Scientist: The target is an HNH nuclease domain-containing protein from Gammaproteobacteria, possibly just one domain of it: MVVSILRLNKTGLPLSWLSREEAATLYVKEQVVWSLGDEQFRLHGGINRCGERSYLDVAPIIACDGSVRSHPFAPTLSNRFLFRRDGHRCMYCGFQFSDSQLTRDHIIPKVQGGADCWNNVVAACQRCNHHKGGRTPEQASMELLAVPFEPNLFEFMYLANRQILGDQMEYLQSRFSGQRIWEAA

The starting design is a 90-residue minibinder: GEEIVEVLGYAFSLRPNPLSKDSFILEPAKGNKKAEKLKVLLEPEFEVKTEEDVDDFVAEISLKFSKEEQKEFAKELKKAFRKARRERRR

Co-folded model of the target and the binder:
């Protein structure tokens, strides 16, 4: 199991997922300004002259000081993230499917000028996607079960990591949009 | 086999999947410290069968990179994937 640390800026905005070693470096540089969570990890160092092993306890959520390159947040679309956004459910028939059984459906099809973007795509099973074809849901007399959306930063942090600790999930969920159907990790 | 692809100072390993003639394993290359830090974002032995799978690999690491950097990763990794596919068929 790969343990990752949720890195925030000092005001609480998520920046990245870190390895334990990367987080330890920030502690040693005294760049961690506050932290959250009880699920701490102990990293062990070398043995000193007294035979004692040094250690460092790392919190699951750390807020860090320092310069961060300013890049506008723009969540990258991928099938894995899309299917997870939609709960691994076909947005037309409502049944759950594996990633290999789901497809990326363009609500406004590409042949009609539809863009390949978060707000124009949903998870759909093979059968429903083929039935809809190159038509919009209205043209095919099909109904979407939910409105597609572009994930915000907090939602994208959830999508981007496979193993999220309870403290980390609780932190991210506080800023999820309230109208979405999200599955517990 | 294995091909090492370097993009923006990050090294990646692209090697044939022994369990499938149509796929490859893409992962951060051992010994490249920058690339090894990306492992926290990735499943072990990420399987690539198509160029769309390369896009998914880049999406997995996207939080650490600008859109321009992501495009460069996708471009160079797809180039390497196409080359590796041609060579495997020989």
């Amino acid at each position: 199991m790969v343990v990752s640390i949720l890195r925030l800026n000092k005001t609480g905005l998520p920046l990245s997922w870190l390895s334990r070693e990367e987080a330890a470096t920030l502690y040693v540089k005294e760049q961690v300004v506050w932290s959250l969570g009880d699920e701490q990890f102990r990293l062990h160092g070398g043995i000193n002259r007294c035979g004692e092993r040094s250690y460092l306890d790392v919190a699951p959520i750390i807020a860090c000081d320092g310069s961060v390159r300013s890049h506008p947040f723009a969540p990258t679309l991928s099938n894995r993230f899309l299917f997870r956004r939609d709960g691994h459910r076909c947005m037309y028939c409502g049944f759950q499917f594996s990633d290999s059984q789901l497809t990326r459906d363009h609500i406004i099809p590409k042949v009609q000028g539809g863009a390949d973007c978060w707000n124009n795509v949903v998870a759909a099973c093979q059968r429903c996607n083929h039935h809809k074809g190159g038509r919009t849901p209205e043209q095919a007399s099909m109904e979407l079960l939910a409105v597609p959306f572009e994930p915000n930063l907090f939602e994208f942090m959830y999508l981007a990591n496979r193993q999220i600790l309870g403290d980390q999930m609780e932190y991210l969920q506080s800023r999820f949009s309230g109208q979405r159907i999200w599955e517990a990790a | 086999g294995e091909e090492i692809v370097e993009v923006l100072g990050y090294a990646f390993s692209l090697r044939p999947n022994p369990l499938s003639k149509d796929s490859f394993i893409l992962e951060p290359a051992k010994g490249n410290k920058k690339a090894e830090k990306l492992k926290v974002l990735l499943e072990p032995e990420f399987e690539v069968k198509t160029e769309e799978d390369v896009d998914d690999f880049v999406a997995e690491i996207s939080l650490k990179f600008s859109k321009e950097e992501q495009k460069e990763f996708a471009k160079e990794l797809k180039k390497a994937f196409r080359k590796a596919r041609r060579e495997r068929r020989r």

Where do they meet?

Colleague: On the binder's first helix, Lys37, Val40 and Leu41 face target Ser4, Trp17 through Ser19, and Glu22. On its second, Asp56 and Glu60 meet target Ser78 through Phe81, while Leu63 rests against target Phe156 and Met157. Binder Ser66 and Lys67 reach the target loop containing His71 and Thr76. All structures and binding effects here are computed, not measured in a laboratory.

Scientist: What happens with Val40 to Trp, Glu43 to Gln and Lys67 to Leu in the binder?

Colleague: The variant ranks far worse than the start and has no reliable pose. Val40 sat against target Ser4, Leu18 and Ser19, Glu43 paired with target Arg162, and Lys67 hydrogen-bonded to target Ala74 and Thr76. Added bulk or lost polar bonds could be responsible.

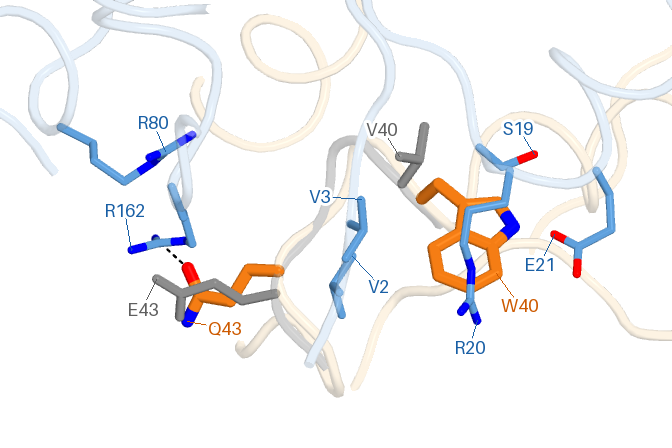
Val40 to Trp and Glu43 to Gln, old side chains gray and new orange, with target residues including Ser19 and Arg162 in blue. Each close-up shows one of several predicted models, with close polar atoms joined by dashes; the discussion ignores those that don't recur across predictions.

Scientist: And Val7 to Phe?

Colleague: The predicted effect is strongly negative. Neither side chain at this strand position steadily touches the target, yet binder Lys67 loses contacts with target Ala74 and Thr76, while Val40 gains target Val2. The larger ring may disturb the binder's own fold.

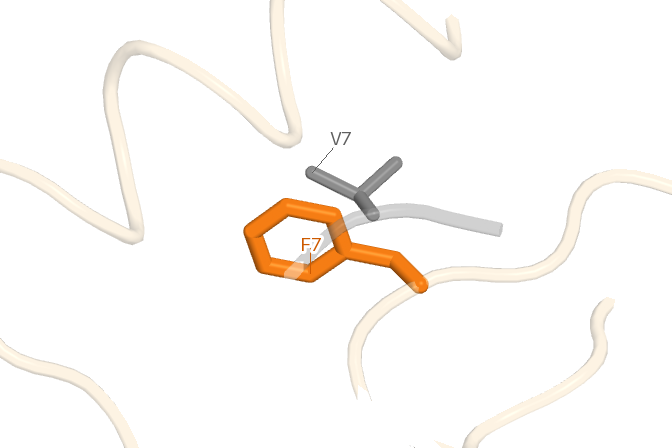
Val7 to Phe, with no target residue close enough to draw.

Scientist: How about Lys37 to Ser, Val40 to Ser and Ser66 to Thr?

Colleague: The modelled interface deteriorates sharply. Ser37 only grazes target Glu22, where lysine packed, and Ser40 trades valine's packing for a hydrogen bond to target Ser4. Thr66 keeps the contact with target His71. Two small serines probably cover this patch too thinly.

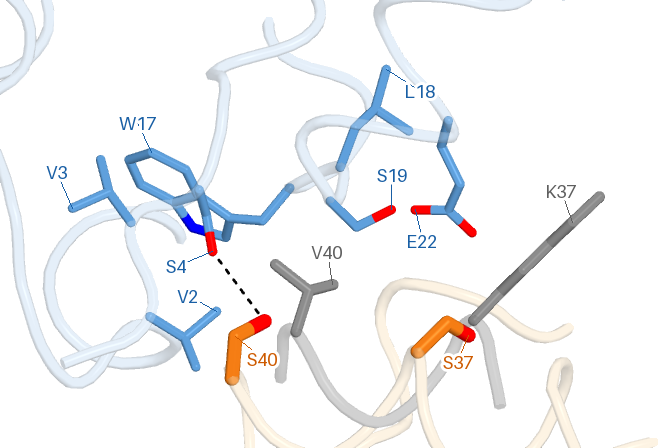
Val40 to Ser and Lys37 to Ser near target Ser4, Ser19 and Glu22.

Scientist: What do Leu41 to Ile and Glu60 to Ile do?

Colleague: They are predicted to be very harmful, leaving the binder's placement uncertain. Leu41 lay against target Trp17, and Glu60 formed a salt bridge with target Arg80. Isoleucine cannot make that bridge, and its branching near the backbone may suit both helices less well.

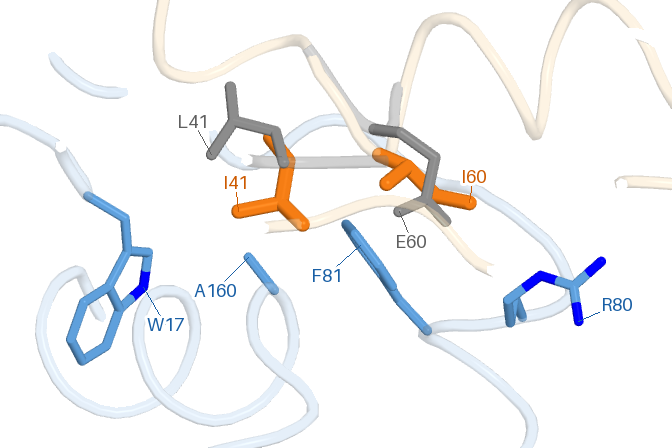
Glu60 to Ile and Leu41 to Ile with target Trp17, Arg80 and Phe81.

Scientist: Val40 to Tyr with Pro44 to Trp?

Colleague: That ranks far worse. Tyr40 keeps valine's partners and adds target Val2, Trp17 and Glu22, hydrogen-bonding to the last two, while binder Lys37 loses its packing against Glu22. Position 44 has no steady contact either way. Losing that loop proline may cost more than the new contacts bring, but neither replacement is isolated.

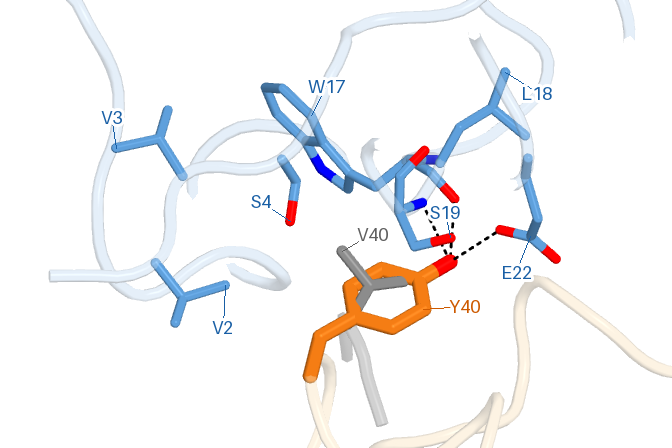
Val40 to Tyr beside target Val2, Trp17 and Glu22.

Scientist: What about Asp56 to His and Leu63 to Asp?

Colleague: The predicted effect is severely negative, and no dependable pose emerges. Asp56 hydrogen-bonded to the backbone of target Asn79, and Leu63 covered target Phe156 and Met157. Burying a charge against that nonpolar pair is probably costly, and histidine may also forfeit the hydrogen bond.

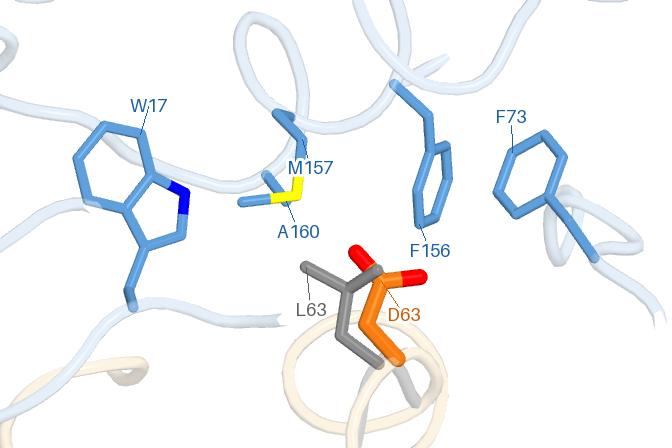
Leu63 to Asp, laid onto the earlier pose, near target Phe156 and Met157.

Scientist: And Val40 to Gln with Glu60 to Trp?

Colleague: This variant ranks far worse and cannot be placed with confidence. Glutamine puts a polar group where valine packed by target Leu18, and tryptophan removes the charge that paired with target Arg80. Either could explain it.

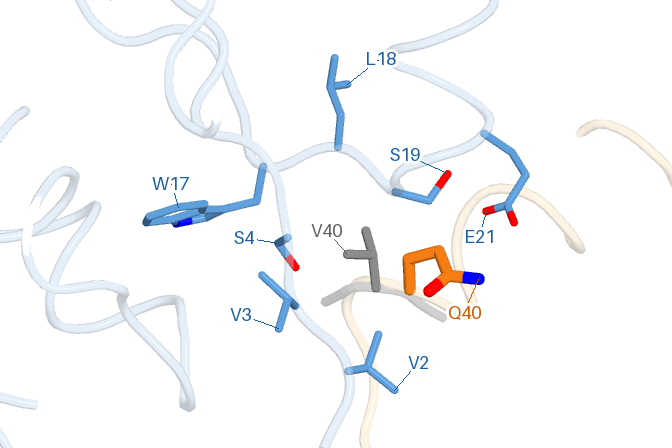
Val40 to Gln near target Ser4, Leu18 and Ser19.

Scientist: How do Glu60 to Lys and Ser66 to Asn fare?

Colleague: They are predicted to be highly harmful, with no trustworthy pose. Lysine would face target Arg80 with a like charge, plausibly turning attraction into repulsion. Changing Ser66, which touched target His71, may contribute.

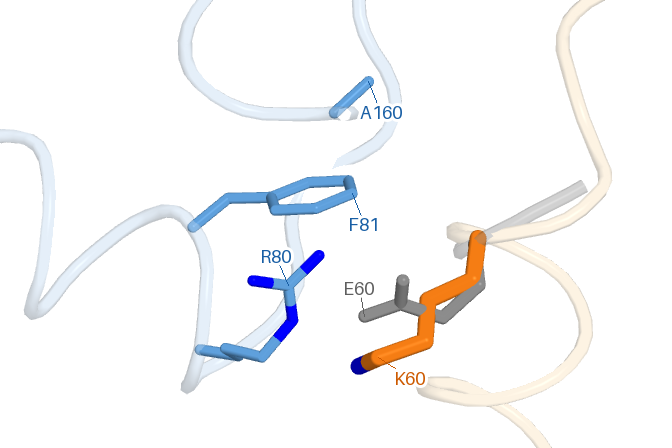
Glu60 to Lys, laid onto the earlier pose, by target Arg80 and Phe81.

Scientist: What about Lys37 to Asp and Val40 to Leu?

Colleague: The modelled interface improves, and this becomes the running best. Asp37 hydrogen-bonds to target Ser19 and still lies against target Glu22, despite their like charges. Leu40 meets target Trp17 and Ser19. Binder Leu41 and Glu43 now reach target Arg80, and Asp56 forms a salt bridge with target Arg104. These gains seem to outweigh lost contacts with target Ala74, Thr76 and Arg162.

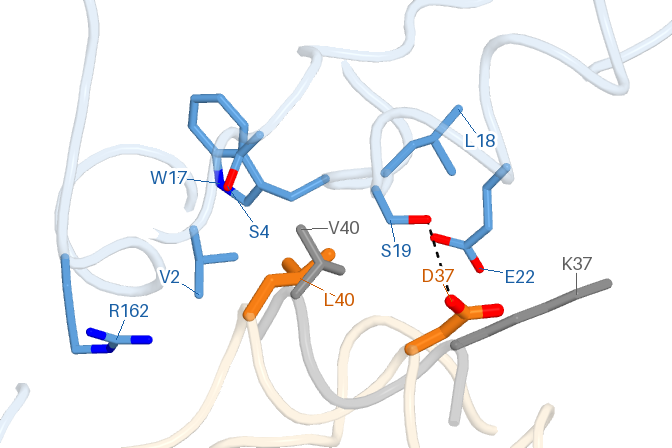
Val40 to Leu and Lys37 to Asp with target Trp17, Ser19 and Glu22.

Scientist: From there, Asp37 to Gly and Leu42 to Phe?

Colleague: The variant ranks worse. Gly37 loses the hydrogen bond to target Ser19, Phe42 lacks leucine's faint contact with target Arg162, and binder Leu40 leaves target Trp17. Glycine may also loosen the helix.

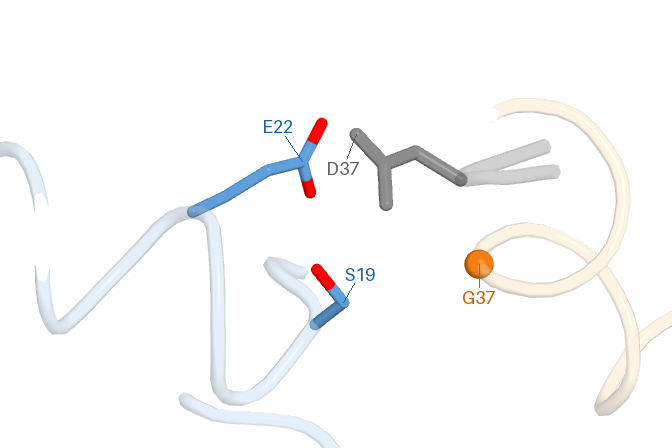
Asp37 to Gly near target Ser19 and Glu22.

Scientist: And Asp56 to Leu with Lys64 to Glu?

Colleague: The modelled interaction gets much weaker, and the pose becomes uncertain. In the running best, binder Asp56 pairs with target Arg104, while Lys64 pairs with target Glu22 and hydrogen-bonds to the backbone of target Trp17. Removing one charge and reversing the other probably spoils that match.

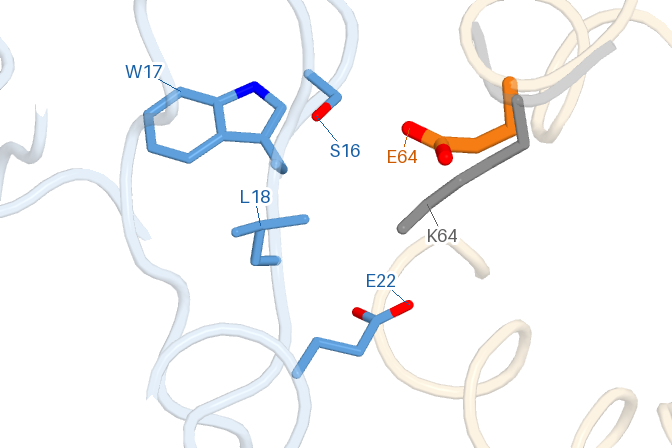
Lys64 to Glu, laid onto the earlier pose, near target Trp17 and Glu22.

Scientist: What does Phe73 to Leu do?

Colleague: Its predicted effect is positive, so it joins the running best. Neither residue at this third-helix position steadily touches the target, and the contacts do not explain the gain.

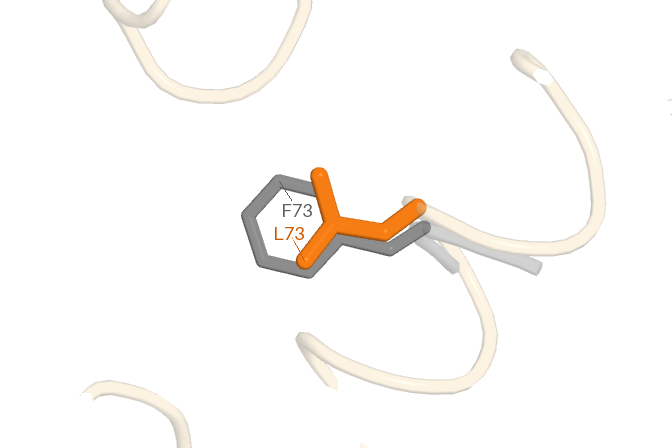
Phe73 to Leu, with no target residue near enough to show.

Scientist: Phe65 to His together with Ser66 to His?

Colleague: The modelled interface deteriorates badly. Ser66 rested on target His71 and Phe65 brushed it, but neither new histidine holds a contact. The binder shifts, and its Asp37 leaves target Ser19 and Glu22. This binder loop may help position the helices.

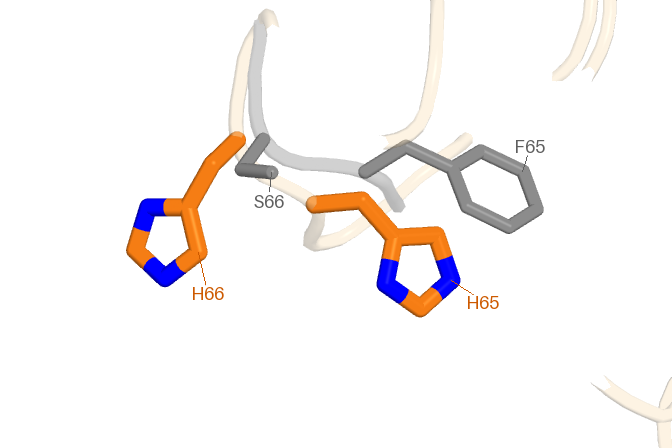
Ser66 to His and Phe65 to His, with the old binder laid onto the new pose and no target residue close enough to draw.

Scientist: How about Lys39 to Glu, Leu40 to Val and Ser62 to Leu?

Colleague: Together they rank far worse, without a reliable pose. Lys39 only skimmed target Arg162, Leu40 covered target Trp17 through Ser19, and Ser62 hydrogen-bonded to target Thr76. Leu62 cannot make that side-chain bond and may crowd the site, though its share is unknown.

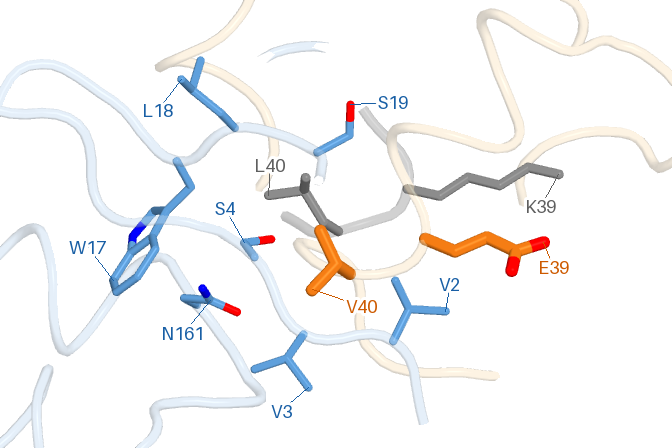
Leu40 to Val and Lys39 to Glu near target Trp17, Ser19 and Asn161.

Scientist: And Asp56 to Ser with Glu60 to Asp?

Colleague: The predicted effect is strongly negative. Ser56 gives up the contacts with target Ser78, Asn79 and Arg104. Asp60 retains the salt bridge to target Arg80 but loses glutamate's packing and its hydrogen bond to Ser78. Reach appears to matter alongside charge.

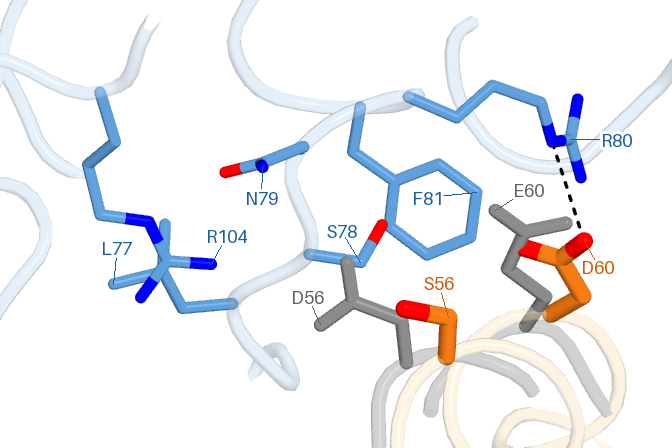
Glu60 to Asp and Asp56 to Ser with target Ser78, Arg80 and Arg104.

Scientist: What happens with Ala29 to Val, Ile61 to Leu and Lys67 to Pro?

Colleague: The combination is predicted to be helpful, and all three carry forward. Lys67 hardly reached target Ala74, whereas Pro67 settles against target His71, taking over from binder Ser66. Positions 29 and 61 have no steady target contact before or after. Proline often suits the start of a helix, as here, but cannot take sole credit.

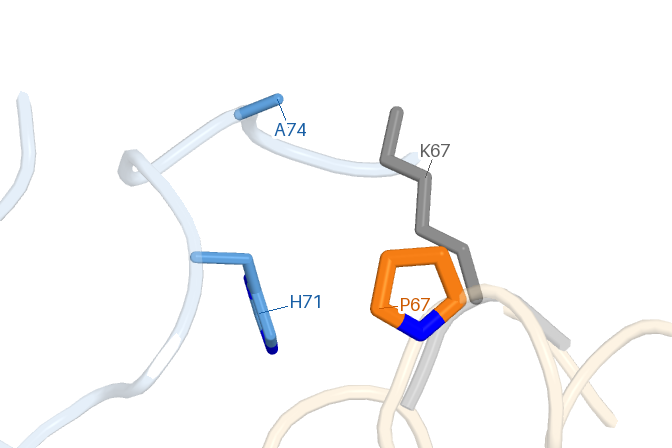
Lys67 to Pro beside target His71 and Ala74.

Scientist: What about Leu40 to Val alone?

Colleague: It is predicted to be harmless, ranking about the same, and the running best keeps leucine. Valine touches target Ser4 instead of Trp17 and retains Leu18 and Ser19. This suggests that the accompanying replacements mattered more when these two side chains were exchanged earlier.

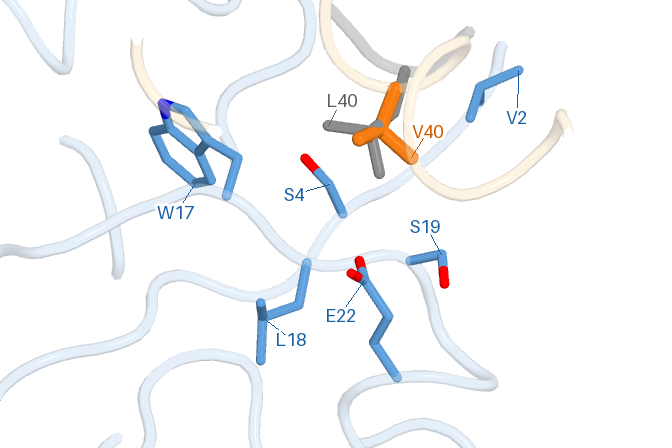
Leu40 to Val near target Ser4, Trp17, Leu18 and Ser19.

Scientist: And Leu63 to Ile with Phe65 to Asp?

Colleague: The modelled interaction gets far weaker. Ile63 loses leucine's contacts with target Ser16, Phe156 and Met157, and Asp65 loses the light touch on target His71. The pose moves, separating binder Asp37 from its partners. Altered branching, the new loop charge or both may be responsible.

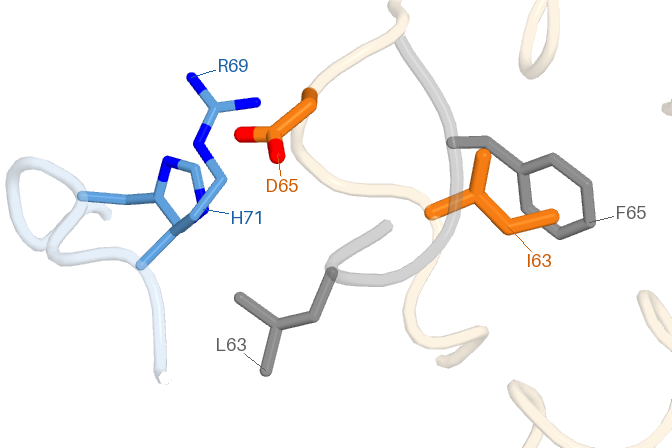
Leu63 to Ile and Phe65 to Asp, with the old binder laid onto the new pose, near target Arg69 and His71.

Scientist: Which design is best overall?

Colleague: The one carrying Ala29 to Val, Lys37 to Asp, Val40 to Leu, Ile61 to Leu, Lys67 to Pro and Phe73 to Leu. It ranks far better than the start, and its interface is confidently predicted. Its sequence is: GEEIVEVLGYAFSLRPNPLSKDSFILEPVKGNKKAEDLKLLLEPEFEVKTEEDVDDFVAELSLKFSPEEQKELAKELKKAFRKARRERRR

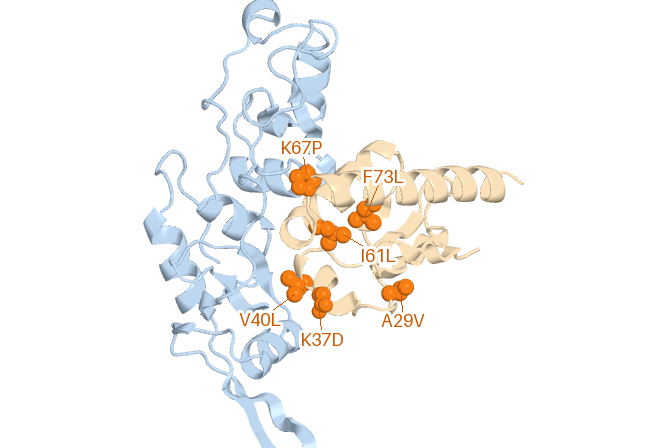
The final complex, target pale blue and binder pale orange, with side chains that differ from the start as orange spheres.

Scientist: So what does this target want from a binder?

Colleague: On the binder's first helix, the predictions favor Asp37 bonding to target Ser19, a modest nonpolar side chain such as leucine or valine at 40, and Leu41 against target Trp17. In the following loop, Glu43 pairs with target Arg162.

On the second helix, they favor matched charges, with binder Asp56, Glu60 and Lys64 facing target Arg104, Arg80 and Glu22, respectively. A small, polar Ser62 bonds to target Thr76, and Leu63 covers target Phe156 and Met157. Beyond that, Pro67 fits against target His71, and Leu73 is favored without any steady target contact.

The predictions argue against removing or reversing those charges, shortening Glu60, placing aromatic or polar residues at 40, putting phenylalanine at 7, and disturbing Leu63 or the loop at 65 and 66. Most of these warnings come from combined replacements, so they are less certain for any single position.